The toxin CcdB from Rhodobacterales presented a chemically mixed site, where acidic and basic side chains lay among leucines on strands and their connecting loops. The problem for an antibody Fv was to cover the nonpolar surface while supplying partners for the polar groups it separated from water.

Target sequence: MVRQFDVYQLRSRAYVLVLRNDLLEEFPLIPVASLEPLDTPYAAIRGLQPEIELGDLRLRLAPHVLATALPSELDTHIGNVPEHRDAIVRAFDVLLAGV

Starting Fv: VH: EVQLQQSGAELVKPGASVKLSCTASGFEIILFRLHWVKQRPEQGLEWIGRIAAADGKTKYDPKFQGKATITADTSSNTAYLQLSSLTSEDTAVYYCARLWPGSYWGQGTTLTVSS VL: DIVLTQSQKFMSTSVGDRVSVTCKASQNIGNNLAWYQQKPGQSPKALIYSASTRYSGVPDRFTGSGSGTDFTLTISNVQSEDLAEYFCQQDYSSLITFGGGTKLEIK

Structure prediction before any mutation:
């Protein structure tokens, strides 16, 4: 149903990226990170906030802006971005470990 | 909700230039790439090119390199197609579009290059 | 450039029939193919993306199939409002191309 690296648009029109590994689908709460407009102010730290592209849609990952969502709060499925896996994982490595 | 509103029909003389506009509502163009497509009755749909509005980077079909210039103004939420050195071959309907995710097309702008 | 060929330029069918529109790509494009409907005097409307996934609001009678080089849009139980031209489009490469179109007449 909900898959890792799914992109959803919430009712607020905000975009979020699903982080929960697919092997953990029995966990009812779904960790998500914010996907922000490219004109949002951000820290220009190497690897921390990569651009995420899904077709014509271009957003910036904010790995430090985290939330937990219920499945019912994930309103509109936009797509999935498995091609960005390495950049996403690196962003969390930078956030958590400074690398 | 999401709409792409294009500028009105144009009647122009050969050799002139024209600039067509496409204004988005219901989304911010800075988040997207926008495309321009030409349609002539006997030749179907021809992709002209696209612009990534956030950084202004463009890509064109080689057939339109030198003919078409795509620009965007994120403050007015508007993309533009400029066509130069017009000939009768440029007579067509021109669409702006956001192709995927969510496919949205403008209503089209008829360009007539006469005489 | 990736060429998309729709070998039938015109097709004629009747209400209630089943019709198939074909599209052949000049190279393997995986499932990177979309189908559009354009009714007279209107903008194109997307029906199918990723070869077989319908857009929301598109009737079940529209079915996309195929992968690689050979793709088909099937319209089951054709309705009078299905009078339109149908185009395929690829986005496998950054140079987007369209098929030549197939005009469907309903008789």
């Amino acid at each position: 149903m909900v898959r890792q690296f799914d992109v959803y648009q919430l009712r607020s029109r905000a975009y979020v990226l699903v982080l929960r590994n697919d092997l953990l689908e029995e966990f009812p709460l779904i960790p998500v990170a914010s996907l922000e407009p490219l004109d949002t102010p951000y820290a220009a730290i190497r690897g921390l906030q990569p651009e995420i592209e899904l077709g014509d849609l271009r957003l910036r990952l904010a790995p430090h802006v985290l939330a937990t969502a219920l499945p019912s709060e994930l309103d509109t499925h936009i797509g999935n971005v498995p091609e960005h896996r390495d950049a996403i994982v690196r962003a969390f490595d930078v956030l958590l470990a400074g690398v | 909700e999401v709409q792409l509103q294009q500028s009105g029909a144009e009647l122009v003389k050969p050799g002139a230039s024209v600039k067509l506009s496409c204004t988005a509502s219901g989304f911010e163009i800075i988040l997207f790439r926008l495309h321009w497509v030409k349609q002539r009755p006997e030749q179907g749909l021809e992709w002209i090119g696209r612009i990534a509005a956030a950084d202004g980077k463009t890509k064109y079909d080689p057939k339109f390199q030198g003919k078409a210039t795509i620009t965007a103004d994120t403050s007015s939420n508007t993309a533009y197609l400029q066509l130069s050195s017009l000939t009768s071959e440029d007579t067509a309907v021109y669409y702006c579009a956001r192709l995927w995710p969510g496919s949205y097309w403008g209503q089209g702008t008829t360009l007539t290059v006469s005489s | 450039d990736i060429v998309l060929t729709q070998s039938q330029k015109f097709m004629s069918t009747s209400v209630g029939d089943r019709v198939s529109v074909t599209c052949k790509a000049s190279q393997n494009i995986g499932n990177n193919l979309a189908w559009y409907q354009q009714k007279p005097g209107q903008s194109p409307k997307a029906l199918i993306y990723s070869a077989s996934t319908r857009y929301s609001g598109v009737p079940d009678r529209f079915t996309g199939s195929g992968s690689g080089t050979d793709f088909t849009l099937t319209i089951s139980n054709v309705q009078s409002e299905d009078l339109a031209e149908y185009f395929c489009q690829q986005d496998y490469s950054s140079l987007i191309t369209f098929g030549g179109g197939t005009k469907l007449e309903i008789k």

All structures and outcomes here came from a predictive model, and none was confirmed by experiment. The prefixes H: and L: mark the binder's heavy and light chains, unprefixed residues belong to the target, and numbering is sequential along each chain.

## Candidate 1

The mutations H:p.Phe32Arg in CDR-H1 and H:p.Trp100Tyr in CDR-H3 came together. H:Phe32 had rested against Asp56 and Leu57, while H:Trp100 had covered Leu54 and Gly55 and hydrogen-bonded to Asp56 through its backbone.

The candidate scored far below the starting design, which remained the parent sequence. The model could not place it reliably. A charge beside Leu57 may have been costly, but the mutations were not separated.

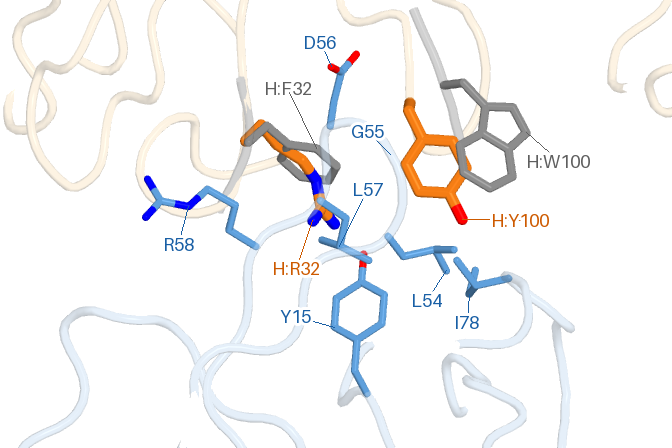
H:p.Phe32Arg and H:p.Trp100Tyr are overlaid on the parent pose near Leu54, Asp56 and Leu57, with old side chains gray, new ones orange and target residues blue. In every panel, a dashed line is a polar contact in that particular model; only those that persist from model to model count as bonds in the text.

## Candidate 2

In CDR-H2, H:p.Ala52Gly removed a methyl group that had lain against Arg58.

The calculation favored this mutation, and it entered the parent sequence. H:Gly52 only grazed Arg58, so the gain probably came from extra room for the arginine or greater backbone freedom in the loop.

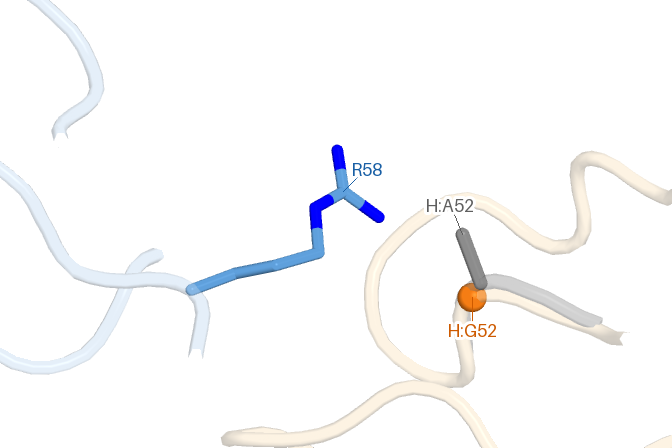
H:p.Ala52Gly is shown beside Arg58.

## Candidate 3

H:p.Phe32His changed the ring lying on Asp56 and Leu57, and H:p.Leu99Lys replaced a CDR-H3 residue whose backbone had hydrogen-bonded to Asp56.

By the model, this candidate was much less likely to bind than the parent sequence. No dependable geometry emerged. Both mutations made nonpolar positions more polar, and either could have been responsible.

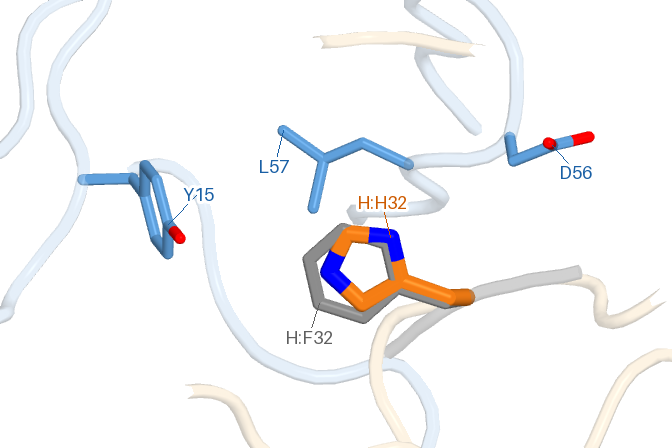
H:p.Phe32His is shown with Tyr15, Asp56 and Leu57.

## Candidate 4

H:p.Arg33Tyr was paired with H:p.Leu99His. In CDR-H1, H:Arg33 had formed a salt bridge with Glu53, hydrogen-bonded to the backbones of Gly55 and Asp56, and lain against Asp56 and the like-charged Arg58. H:Leu99 had offered its backbone to Asp56.

The candidate scored about level with the parent sequence and was not adopted. H:Tyr33 hydrogen-bonded to Glu53 and contacted Glu53, Asp56 and Arg58. Both new residues kept their backbone bonds to Asp56, although H:Pro101 lost contact with Leu54. Relief of charge repulsion may have offset the lost salt bridge.

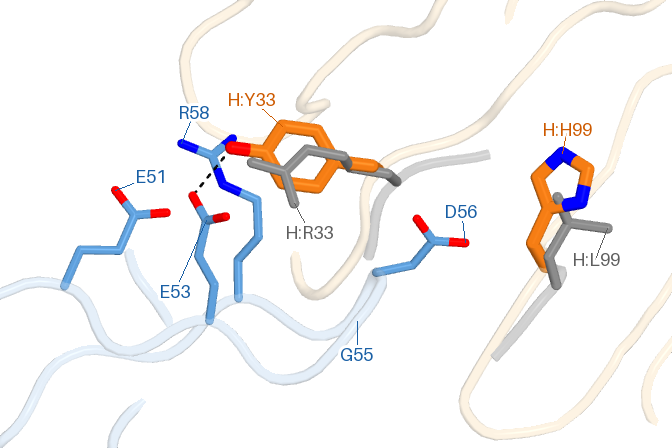
H:p.Arg33Tyr and H:p.Leu99His are shown with Glu53, Asp56 and Arg58.

## Candidate 5

H:p.Phe32Leu exchanged the ring over Asp56 and Leu57 for a branched aliphatic group. H:p.Leu99Asp introduced an acid where the backbone had bonded to Asp56.

The pair was strongly disfavored by the calculation and yielded no trustworthy pose. Loss of the flat ring and repulsion from Asp56 were both plausible causes.

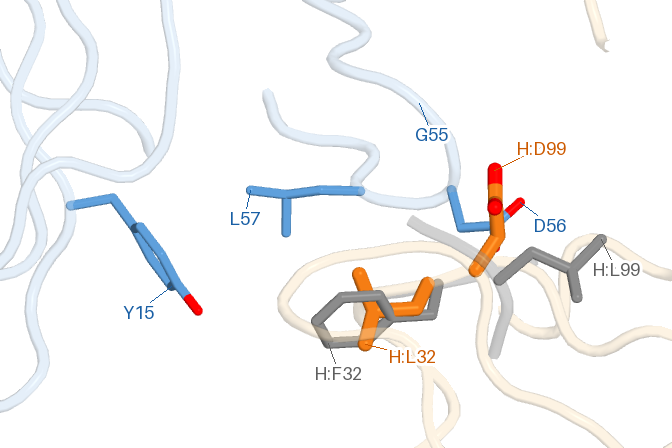
H:p.Phe32Leu and H:p.Leu99Asp are overlaid on the parent pose near Tyr15, Asp56 and Leu57.

## Candidate 6

H:p.Arg33Tyr again replaced the salt-bridge partner of Glu53, this time with H:p.Gly52Ala at the glycine that had skirted Arg58.

The modelled interaction became much weaker. H:Tyr33 made the same contacts as in candidate 4, and H:Ala52 lay against Arg58 again. The direction agreed with candidate 2, but the contacts did not explain the size of the loss. Tyrosine and alanine together may have crowded Arg58.

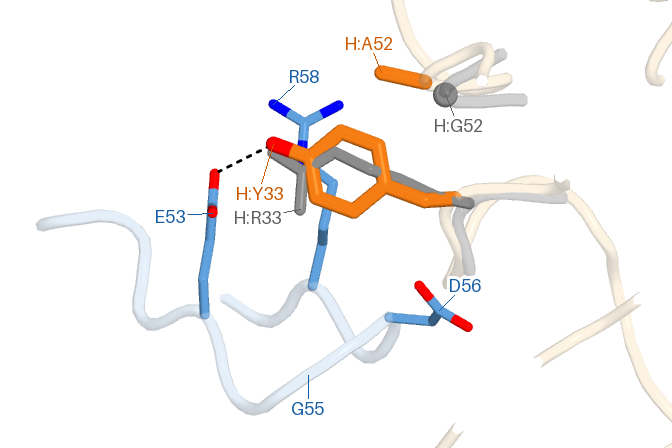
H:p.Arg33Tyr and H:p.Gly52Ala are shown with Glu53, Asp56 and Arg58.

## Candidate 7

H:p.Phe32Thr alone replaced the ring that had covered Asp56 and Leu57.

This candidate scored far below the parent sequence. H:Thr32 gained a hydrogen bond to the Asp56 backbone but lost the packing. With the position isolated, the result suggested that a new polar bond could not repay the loss of a broad aromatic surface.

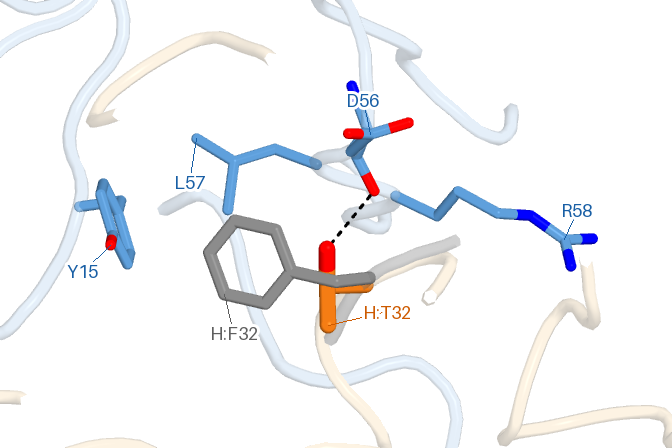
H:p.Phe32Thr is shown with Tyr15, Asp56, Leu57 and Arg58.

## Candidate 8

H:p.Trp100Ile replaced the large aromatic residue that had contacted Leu54 and Gly55 and bonded through its backbone to Asp56.

The mutation was expected to hurt and was discarded. H:Ile100 retained the backbone bonds and the Gly55 contact but no longer reached Leu54. That loss may have mattered, or the β-branched side chain may have suited the loop poorly.

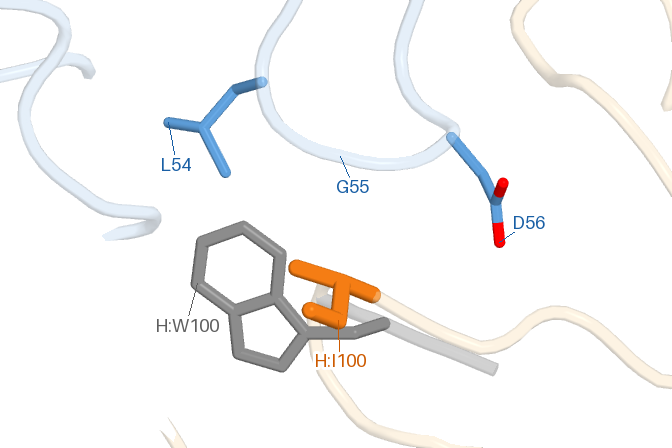
H:p.Trp100Ile is shown with Leu54, Gly55 and Asp56.

## Candidate 9

H:p.Leu31Thr in CDR-H1 accompanied H:p.Trp100Ser. In the parent sequence, H:Leu31 had touched Pro37 and paired with the Arg58 backbone, while H:Trp100 had covered Leu54 and Gly55.

The modelled interaction grew stronger, and both mutations were carried forward. H:Thr31 rested against Leu59, H:Ser100 gave up the tryptophan's packing, and both kept their backbone hydrogen bonds. The indole was therefore dispensable in this setting, which suggested that lost packing alone did not explain candidate 8. Neither mutation could be credited separately.

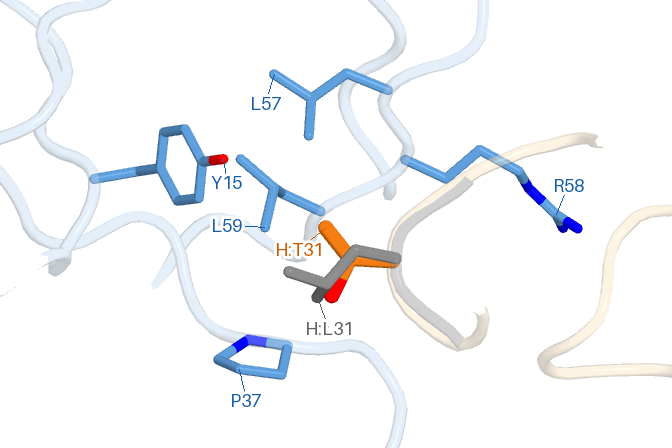
H:p.Leu31Thr is shown with Pro37, Arg58 and Leu59.

## Candidate 10

H:p.Phe27Tyr and H:p.Phe32Tyr each added a hydroxyl to CDR-H1. H:Phe27 had only brushed Arg13, whereas H:Phe32 had lain on Asp56 and Leu57.

The candidate scored above the parent sequence and replaced it. H:Tyr32 preserved the ring's packing and added a hydrogen bond to Tyr15, while H:Tyr27 remained peripheral. The new bond was the likelier explanation, although neither mutation was tested alone.

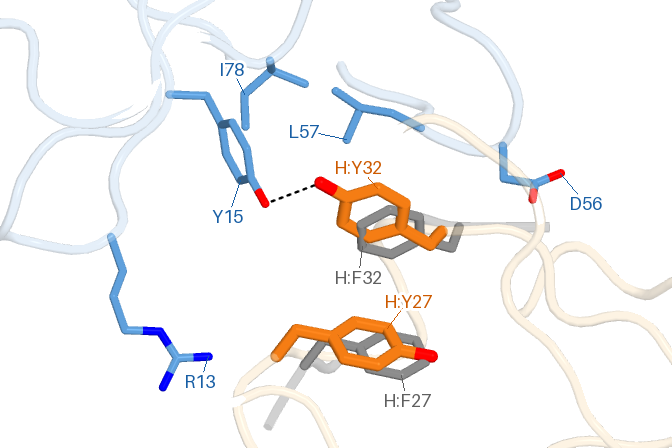
H:p.Phe27Tyr and H:p.Phe32Tyr are shown with Arg13, Tyr15, Asp56 and Leu57.

## Candidate 11

H:p.Thr31Met was combined with H:p.Gly52Asp. H:Thr31 by then touched both Tyr15 and Leu59, and H:Gly52 scarcely met Arg58.

The calculation disfavored the pair. Nevertheless, H:Met31 kept the existing contacts and added Pro37, and H:Asp52 formed a salt bridge with Arg58. Crowding, or the cost of stripping water from a carboxylate, may have outweighed these additions.

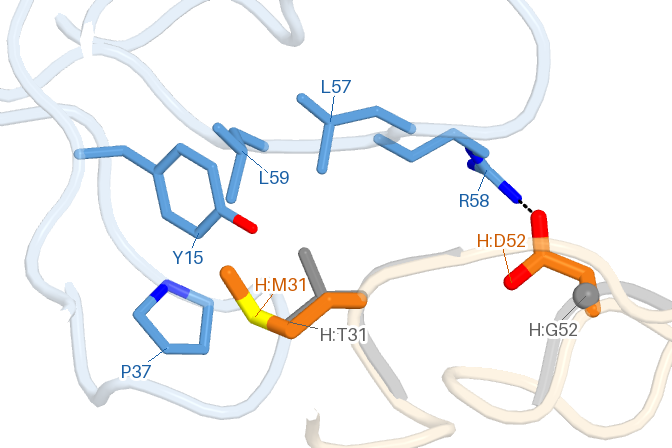
H:p.Thr31Met and H:p.Gly52Asp are shown with Tyr15, Pro37, Arg58 and Leu59.

## Candidate 12

H:p.Tyr27Phe reverted the residue at the edge of Arg13, and H:p.Tyr32Lys replaced the one that had bonded to Tyr15 and covered Asp56 and Leu57.

Binding became far less likely by the model, which found no reliable arrangement. Because phenylalanine had served at H:27 earlier, suspicion fell on the lysine, whose charge apparently could not substitute for a ring even near Asp56.

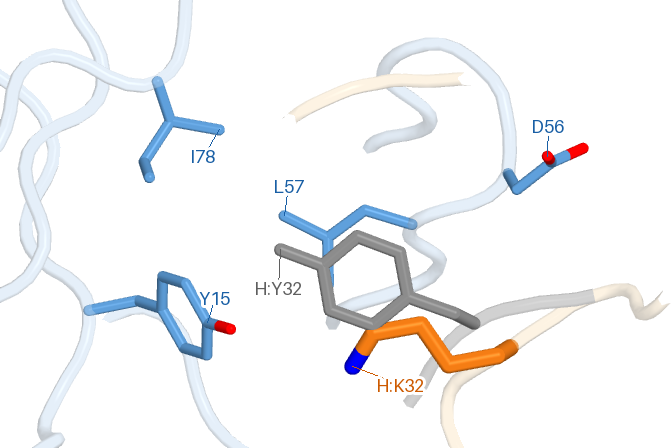
H:p.Tyr32Lys is shown with Tyr15, Asp56, Leu57 and Ile78.

## Candidate 13

H:p.Tyr27Trp enlarged the ring that had brushed Arg13, and H:p.Leu99Phe enlarged a residue that had met Asp56 through its backbone.

The candidate scored below the parent sequence. Both contacts persisted, and H:Thr31 even gained contact with Pro37, so the contacts did not account for the decline.

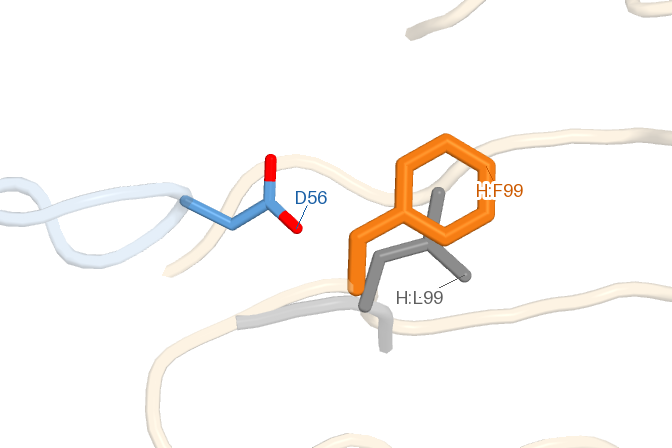
H:p.Leu99Phe is shown beside Asp56.

## Candidate 14

H:p.Leu99Asp and H:p.Ser100Asp placed adjacent acids on the CDR-H3 segment whose backbone had held Asp56.

Together they were expected to hurt severely, and the model settled on no credible pose. Repulsion from the target carboxylate was a reasonable inference, consistent with candidate 5.

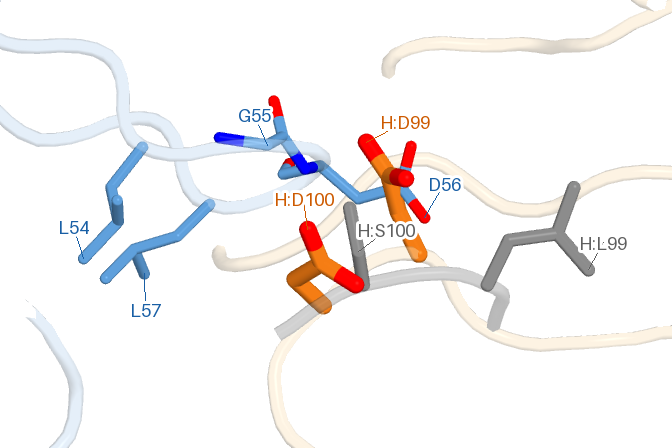
H:p.Leu99Asp and H:p.Ser100Asp are overlaid on the parent pose near Leu54, Gly55, Asp56 and Leu57.

## Candidate 15

In CDR-L3, L:p.Ser94Thr altered a residue with no consistent target contact.

The modelled interaction was essentially unchanged, and the parent sequence was retained. L:Thr94 likewise made no lasting contact, which probably explained the indifference.

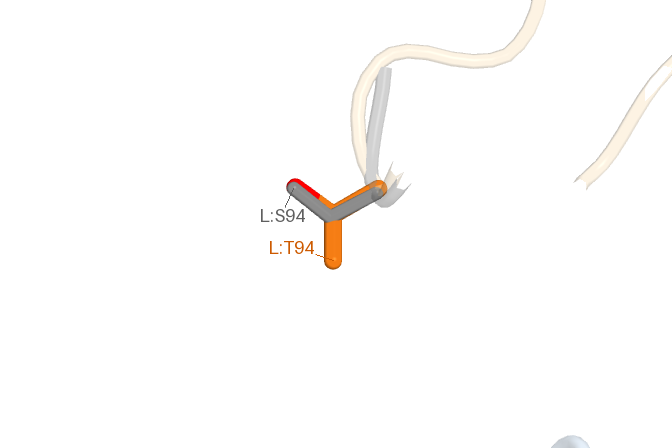
L:p.Ser94Thr is shown with no target residue near enough to draw.

## What the predictions favored

Candidate 10 was the best overall and scored far above the starting design, with a confidently predicted interface. It carried H:p.Phe27Tyr, H:p.Leu31Thr, H:p.Phe32Tyr, H:p.Ala52Gly and H:p.Trp100Ser.

Final Fv: VH: EVQLQQSGAELVKPGASVKLSCTASGYEIITYRLHWVKQRPEQGLEWIGRIGAADGKTKYDPKFQGKATITADTSSNTAYLQLSSLTSEDTAVYYCARLSPGSYWGQGTTLTVSS VL: DIVLTQSQKFMSTSVGDRVSVTCKASQNIGNNLAWYQQKPGQSPKALIYSASTRYSGVPDRFTGSGSGTDFTLTISNVQSEDLAEYFCQQDYSSLITFGGGTKLEIK

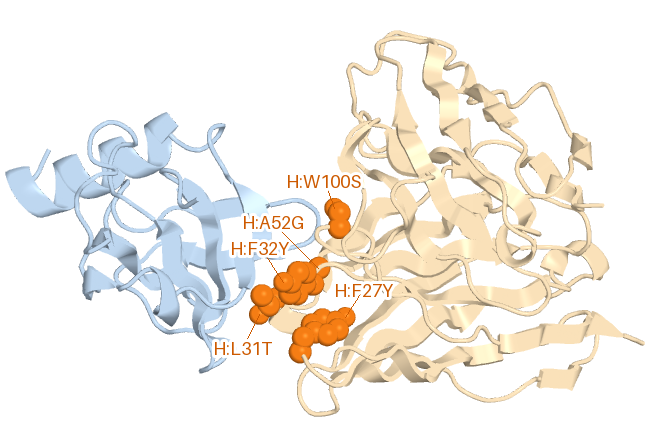
The whole final complex is shown with the target pale blue, the binder pale orange and side chains that differ from the start as orange spheres.

The heavy chain carried the predicted interface. Backbone hydrogen bonds joined H:Thr31 to Arg58, and H:Arg33, H:Leu99 and H:Ser100 to Asp56, which H:His35 also held. Salt bridges linked H:Arg33 to Glu53 and H:Asp55 to Arg58, while H:Pro101 covered Leu54 and Ile78.

Around this core, the predictions favored a six-membered aromatic ring at H:32, with tyrosine able to reach Tyr15, and glycine at H:52 beside Arg58. Small hydroxyl-bearing residues at H:31 and H:100 were favored as a pair, and no candidate replacing H:Arg33 or H:Leu99 improved on its parent. The calculations argued against losing the H:32 ring, adding bulk at H:52, placing isoleucine at H:100, or bringing CDR-H3 acids near Asp56. Added contacts alone did not ensure a stronger predicted interaction.